The target is a PadR family transcriptional regulator from Lysinibacillus alkalisoli, and the binder is a nanobody.

Target sequence: MYDMFMDNNNEKWLNQLKKGMLELSVLLILKKGDSYGYEIVKTMNQLEAFTISQAAIYPVLKRLLTAQYITSYWVEVENNPARKYYKITEEGISLLTQRMVDYESLYTAIQFLDKEL

Starting nanobody: EVQLVESGGGLVQAGDSLRLSCTASGRLSRDYVTAWFRQAPGKEREFVSVIAPSEGFTDYADSVRGRFSISADSAKNTVYLQMNSLKPEDTAVYYCAVGDLPDISRLRRESQYDHWGQGTQVTVSS

Computed backbone of the complex, before any changes:
Amino acid sequence: MYDMFMDNNNEKWLNQLKKGMLELSVLLILKKGDSYGYEIVKTMNQLEAFTISQAAIYPVLKRLLTAQYITSYWVEVENNPARKYYKITEEGISLLTQRMVDYESLYTAIQFLDKEL
Amino acid sequence: EVQLVESGGGLVQAGDSLRLSCTASGRLSRDYVTAWFRQAPGKEREFVSVIAPSEGFTDYADSVRGRFSISADSAKNTVYLQMNSLKPEDTAVYYCAVGDLPDISRLRRESQYDHWGQGTQVTVSS
Repeated sequence: MYDMFMDNNNEKWLNQLKKGMLELSVLLILKKGDSYGYEIVKTMNQLEAFTISQAAIYPVLKRLLTAQYITSYWVEVENNPARKYYKITEEGISLLTQRMVDYESLYTAIQFLDKEL
Repeated sequence: EVQLVESGGGLVQAGDSLRLSCTASGRLSRDYVTAWFRQAPGKEREFVSVIAPSEGFTDYADSVRGRFSISADSAKNTVYLQMNSLKPEDTAVYYCAVGDLPDISRLRRESQYDHWGQGTQVTVSS
């Protein structure tokens, strides 16, 4: 099917691009407020550009925890099991700042190629 | 050291509902993940549903999505599987299983679970 096939090829390209942006996106979400795993996934999936599988976020969370760019803590929820919240650290904010600089640098270079050539 | 007891199985008619319970009698990590699997006669055991309460995460096999609902009550150390609109195809022995710190991308795999219950029979007649 032409439309389905062309859409699938475009989605593969976008998925590769999104994978490179997952760490940045998680840190941006946590900078705005502490959050738990499913809420982070839900937030990303509300954005048209970030239609990503739920499984893709958890390896990122584990990596960020191990590297101490985020921490976690437990919140008691009335009549529900405790929830594990993630919080960005000072080191995480520093990483986020550097990643934003890197992204802007790459985007600016792409715009130069598009406009100045 | 961790023992799991399933309950709530039985014989029902198509369209009926059942609620299965899985109660742990030992220490569970707050990061525990609980899943339900089922095995019909002559078939391999298959994934039904999973809950990771710490992450607010649940998942379901396509064959039960919209009909089954998984939930947890940490005060009772119990996970429930609410099974609505039961079909004869749901007839199976249902097993609960728990694992610690599993890879969420692999929660449908039996190998992710360290402790298993003995199972409870669910029979759905037409």

Numbering is sequential along each chain, not an antibody scheme. The target's site spans a helical face (Tyr38, Gln54, Ala55, Tyr58), strands (Trp74, Lys84, Tyr86) and a loop carrying Glu76 and Pro81. Initially, CDR1 sits by the target's Trp74, CDR3 meets the helices, and CDR2 reaches all three regions. All structures here are modeled, so every effect on binding is a prediction, not a measurement.

## Round 1

With serine in place of the binder's Leu101, predicted binding is weaker. This CDR3 leucine has no steady target contact, so contacts do not explain why the variant lacks a reliable pose.

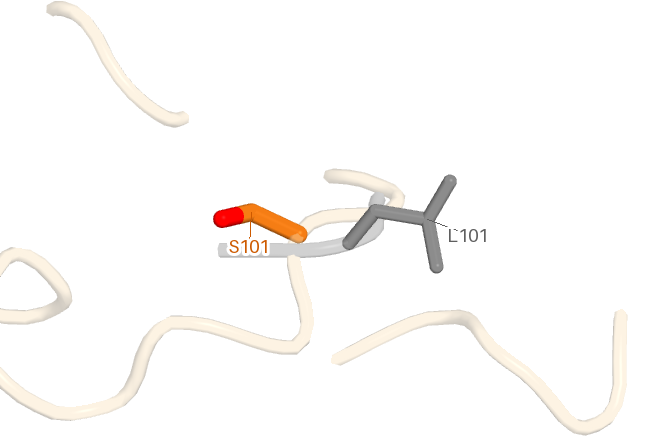
Serine in place of Leu101, old side chain gray and new orange, with no target residue (blue elsewhere) near enough to draw. Dashes in these pictures mark polar contacts in a single prediction; the text follows the consensus of the predictions, so the two can differ.

## Round 2

Asparagine in place of Arg30, tyrosine in place of Pro53 and glutamate in place of Asp103 are together predicted to diminish binding. Arg30 lies against target Trp74 and pairs with target Glu76, while Pro53 touches target Pro81. The variant's placement is uncertain, and no single swap can be blamed.

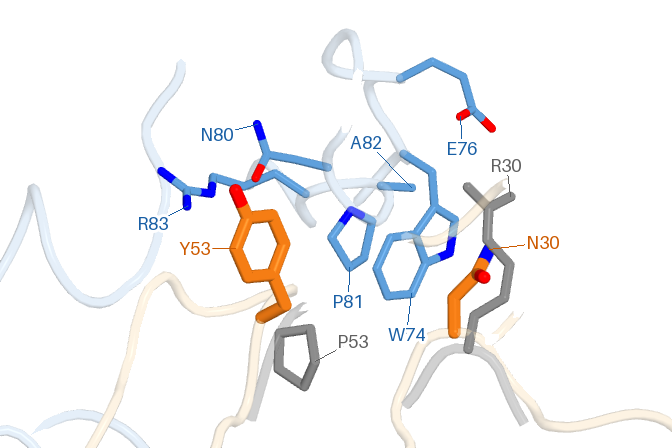
Asparagine and tyrosine in place of Arg30 and Pro53, near target Trp74 and Pro81.

## Round 3

Alone, asparagine in place of Arg30 is predicted to be harmful. A short, neutral amide cannot keep CDR1's salt bridge to target Glu76, which may be why docking becomes uncertain.

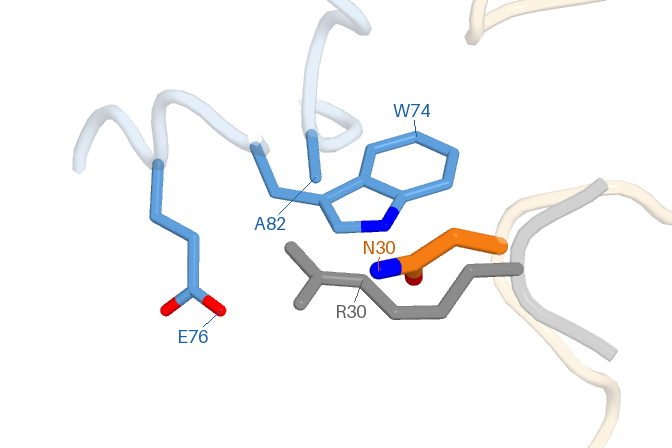
Asparagine in place of Arg30, beside target Trp74, Glu76 and Ala82.

## Round 4

With phenylalanine in place of Ser54, aspartate in place of Glu55 and proline in place of Gly56, the nanobody is predicted to bind worse. Ser54 and Glu55 make backbone hydrogen bonds to target Lys84 and Tyr38, respectively. No clear pose emerges, perhaps because added bulk and rigidity distort this CDR2 stretch.

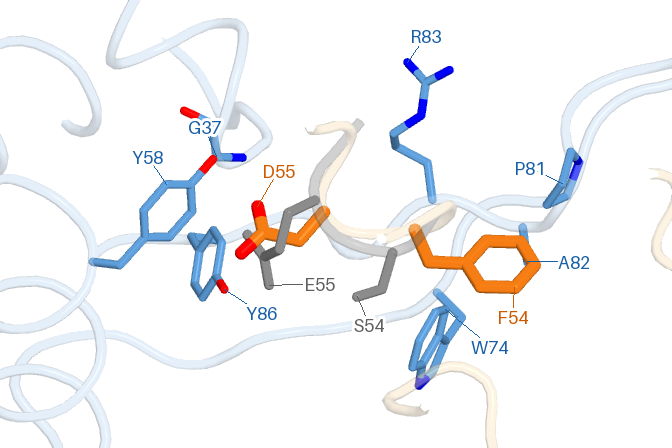
Phenylalanine and aspartate in place of Ser54 and Glu55, overlaid on the earlier pose near target Trp74 and Tyr86.

## Round 5

Serine in place of Arg30, threonine in place of Glu55 and valine in place of Ile104 leave predicted binding weaker. The shorter side chains may fall short of their respective target partners, Glu76, Tyr86 and Tyr58, though the model is too uncertain to tell.

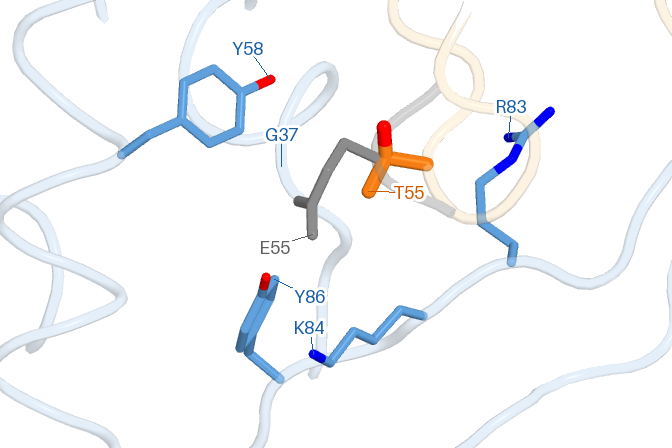
Threonine in place of Glu55, overlaid on the earlier pose near target Tyr58 and Tyr86.

## Round 6

Glycine in place of Arg30, glutamine in place of Ala52 and tyrosine in place of Pro102 are predicted to be harmful. Only the arginine has steady target contacts beforehand. Its loss may contribute, but the variant cannot be placed reliably.

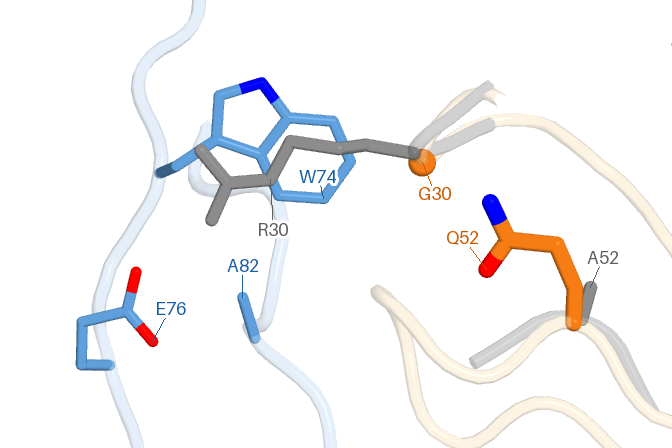
Glycine and glutamine in place of Arg30 and Ala52, overlaid on the earlier pose near target Trp74 and Glu76.

## Round 7

Leucine in place of Arg30, with tyrosines in place of Ser54 and Ser105, is predicted to diminish binding. The serines rest against target Trp74 and Ala55, where rings may not fit, and leucine cannot form a salt bridge. The new arrangement is unresolved.

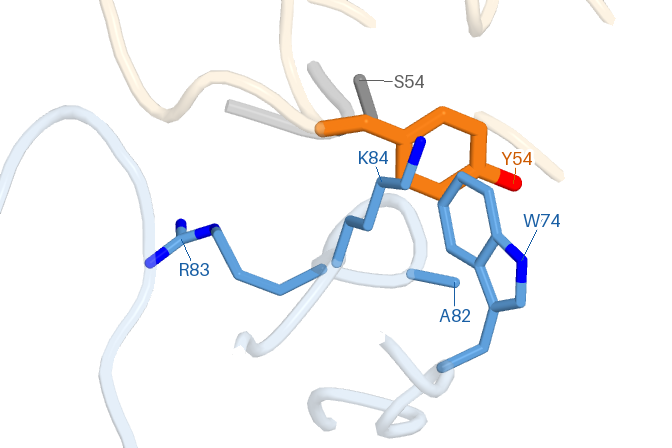
Tyrosine in place of Ser54, overlaid on the earlier pose near target Trp74 and Lys84.

## Round 8

With asparagine in place of Arg30, tyrosine in place of Pro53 and threonine in place of Pro102, predicted binding is far stronger. This variant replaces the starting nanobody as the working design.

Where proline meets only target Pro81, the broad Tyr53 ring lies along target Asn80 through Arg83, with a backbone hydrogen bond to the latter. Asn30 gives up the salt bridge but touches target Trp74 and Ala82. Hydrogen bonds involving backbone also link Thr102 to target Lys62, Glu55 to target Gln54, and framework Ser74 to target Asn79.

A closer fit to the target's loop plausibly helps. Yet round 2 shares the first two swaps, so their value appears to depend on the accompanying CDR3 residues.

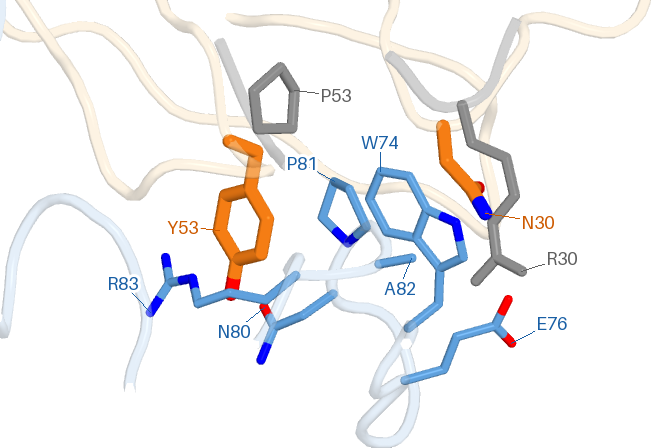
Asparagine and tyrosine in place of Arg30 and Pro53, with target Trp74 and Asn80 through Arg83.

## Round 9

Alanine in place of Gly56 is predicted to diminish binding sharply. The glycine only grazes target Tyr36, Tyr38, Gln54 and Arg83, yet one added methyl leaves no convincing pose. Space may be tight, or CDR2 may need glycine's backbone freedom.

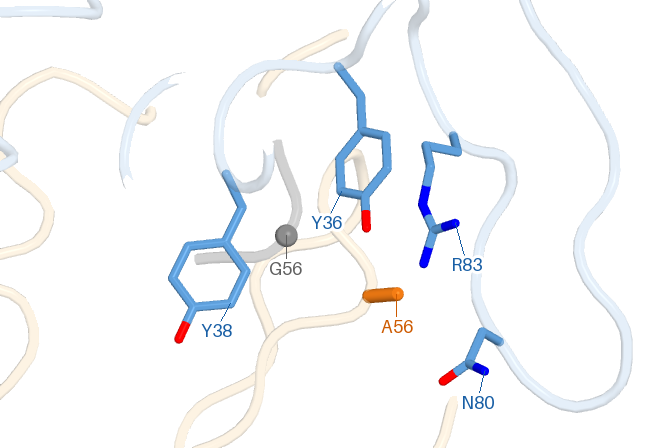
Alanine in place of Gly56, among target Tyr36, Tyr38 and Arg83.

## Round 10

With histidine in place of Asp103, the nanobody is predicted to bind far worse. The aspartate merely brushes target Tyr58, so contacts explain neither the drop nor the uncertain docking.

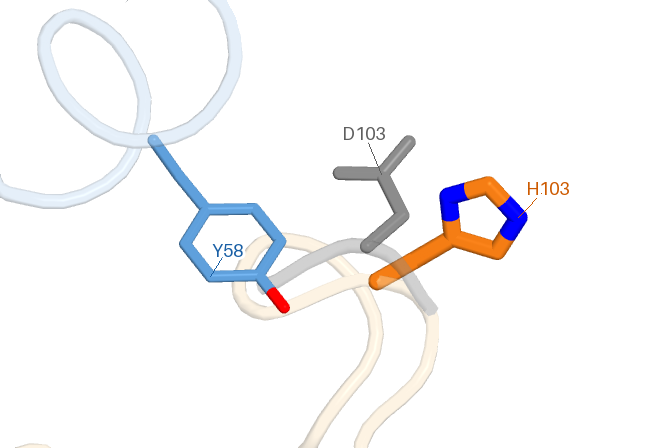
Histidine in place of Asp103, beside target Tyr58.

## Round 11

Glutamate in place of Ser54, tryptophan in place of Leu101 and glutamine in place of Thr102 are predicted to be very harmful. In the working design, these positions meet target Trp74, Tyr58 and Lys62, respectively. Each replacement is larger, suggesting crowding, though no dependable pose confirms it.

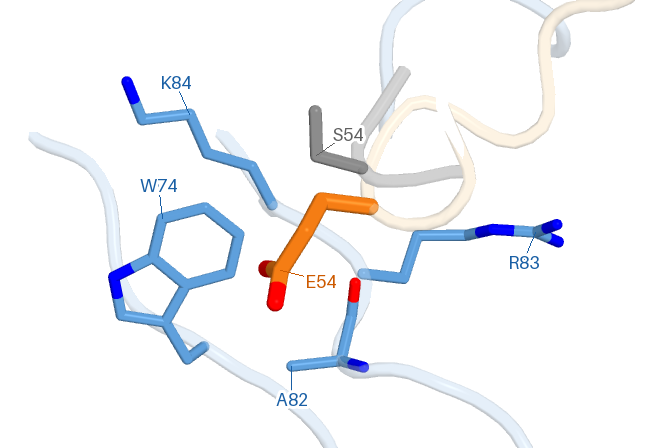
Glutamate in place of Ser54, overlaid on the earlier pose near target Trp74 and Lys84.

## Round 12

Serine in place of Asn30, histidine in place of Tyr53 and tryptophan in place of Ile104 make predicted binding much weaker. Histidine may cover less of the target's loop, and tryptophan may overfill isoleucine's spot against target Gln54, Ala55 and Tyr58. The new contacts are undetermined.

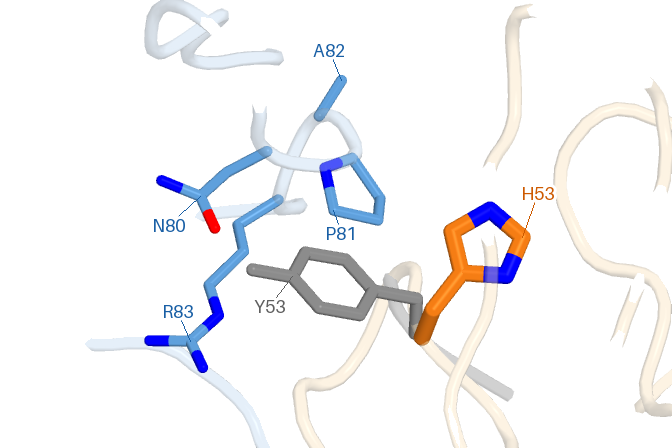
Histidine in place of Tyr53, along target Asn80 through Arg83.

## Round 13

Aspartate in place of Asn30, isoleucine in place of Tyr53 and threonine in place of Ser54 are predicted to diminish binding greatly. The complex is poorly defined, but losing the ring along the target's loop or adding negative charge near target Glu76 could contribute.

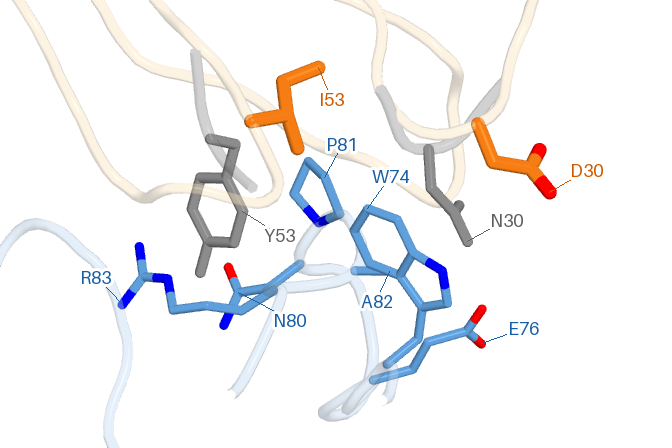
Aspartate and isoleucine in place of Asn30 and Tyr53, overlaid on the earlier pose near target Glu76 and Pro81.

## Round 14

Tryptophan in place of Glu55 is predicted to boost binding, and it joins the working design. Glutamate's hydrogen bond to target Tyr86 goes, while the backbone bond to target Tyr38 stays. Trp55 spreads over target Gly37, Tyr38, Gln54, Tyr58 and Leu61 and hydrogen-bonds to that glutamine. This largely aromatic and nonpolar patch probably suits an indole better than a carboxylate.

Nearby, the binder's Phe57 gains contact with target Tyr38, and its Leu101 gains a backbone hydrogen bond to target Tyr58. In exchange, Thr102 lets go of target Lys62, and Ile104 of target Ala55.

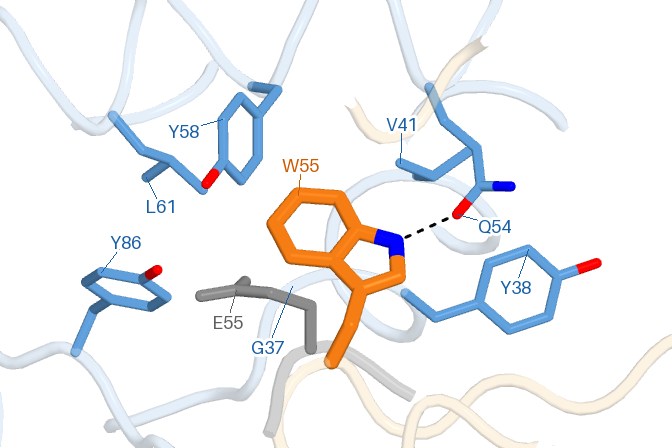
Tryptophan in place of Glu55, among target Tyr38, Gln54, Tyr58 and Leu61.

## Round 15

With tyrosine in place of Asn30, predicted binding is far weaker. Asparagine fits against target Trp74 and Ala82, where a bulky, rigid ring may lack room, and the variant finds no settled position.

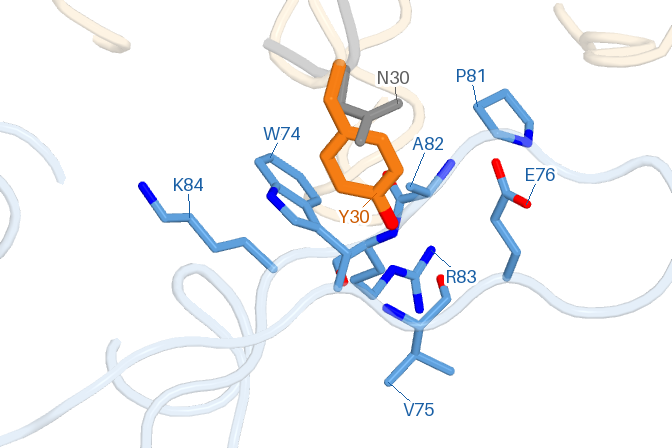
Tyrosine in place of Asn30, overlaid on the earlier pose near target Trp74 and Ala82.

## Round 16

Aspartates in place of Tyr53 and Thr102, with glutamate in place of Phe57, are predicted to be very harmful. Two rings disappear, one from the target's loop and one from its Tyr38 and Gln54. Carboxylates are costly to bury, which may explain the lack of a credible pose.

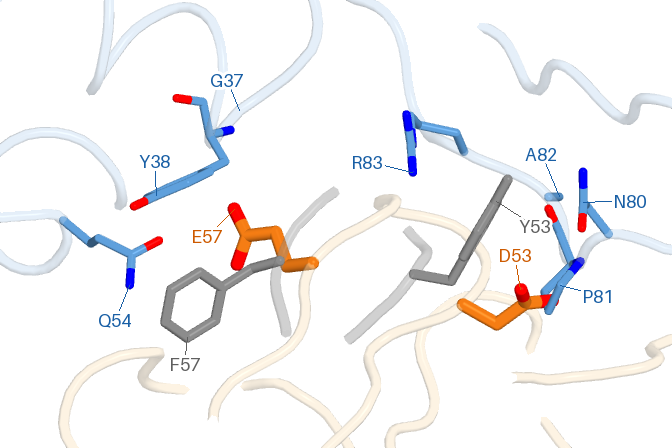
Aspartate and glutamate in place of Tyr53 and Phe57, overlaid on the earlier pose near target Tyr38 and Pro81.

## Round 17

With arginine in place of Asn30, proline in place of Tyr53 and glutamate in place of Trp55, the nanobody is predicted to bind far worse. Only Thr102 now differs from the start. Links to target Glu76 and Tyr86 return, but packing on the loop and helices shrinks, and framework Ser74 loses its bonds to target Asn79. The recovered polar contacts seem a poor trade.

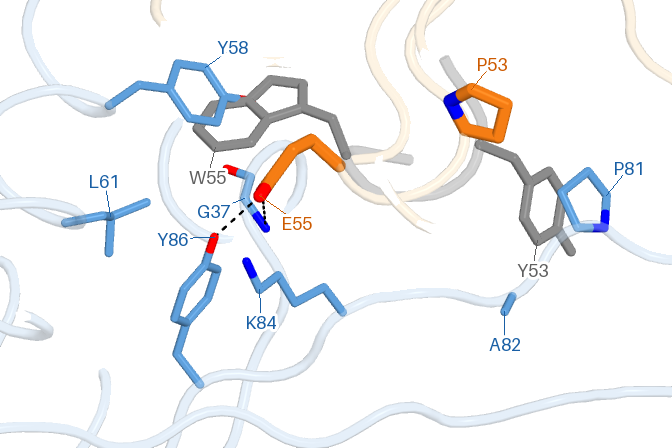
Proline and glutamate in place of Tyr53 and Trp55, near target Tyr58, Pro81 and Tyr86.

## Round 18

Glutamate in place of Asp31 is predicted to be harmless, leaving binding about the same. It keeps contact with target Trp74 and adds a salt bridge to target Lys84, perhaps offset by the cost of shedding water. The working design keeps Asp31.

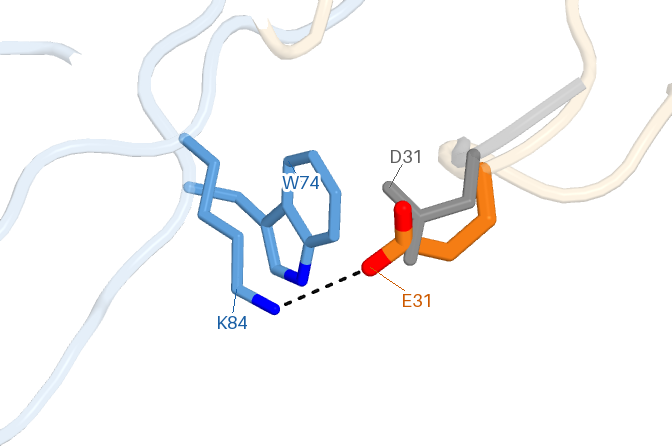
Glutamate in place of Asp31, beside target Trp74 and Lys84.

## The final design and what the target favors

Best design overall: EVQLVESGGGLVQAGDSLRLSCTASGRLSNDYVTAWFRQAPGKEREFVSVIAYSWGFTDYADSVRGRFSISADSAKNTVYLQMNSLKPEDTAVYYCAVGDLTDISRLRRESQYDHWGQGTQVTVSS

This design, from round 14, carries Asn30, Tyr53, Trp55 and Thr102. It is predicted to bind far better than the start, with moderate confidence in the modeled interface.

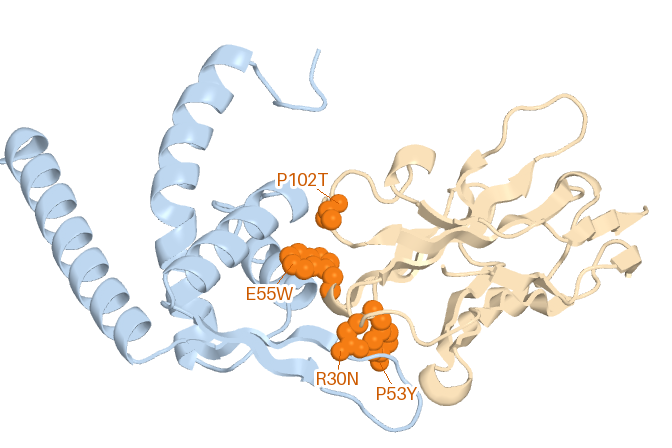
The final complex, target pale blue and binder pale orange, with changed side chains as orange spheres.

The predictions favor an interface built on aromatic CDR2 residues: Tyr53 along the target's loop, and Trp55 and Phe57 against its helices. Trp55 is the only gain isolated by a single swap. Between the rings, small residues are favored, with Gly56 retained and Ser54 pairing its backbone with that of target Lys84.

Around this core, compact Asn30 and acidic Asp31 cover target Trp74, while the binder's Arg27 pairs with target Glu76. Aliphatic Leu101 and Ile104 meet target Tyr58, and framework Ala72 and Ser74 rest on the target's loop. Asn30, Tyr53 and Thr102 are best kept together, since their predicted benefit appears as a set.

The predictions argue against enlarging Gly56, a tyrosine at binder position 30 or a histidine at 103. Less directly, the combined swaps discourage bulk at Ser54 and acids in place of the CDR2 rings. Overall, they favor broad aromatic packing and preserved backbone hydrogen bonds over additional salt bridges.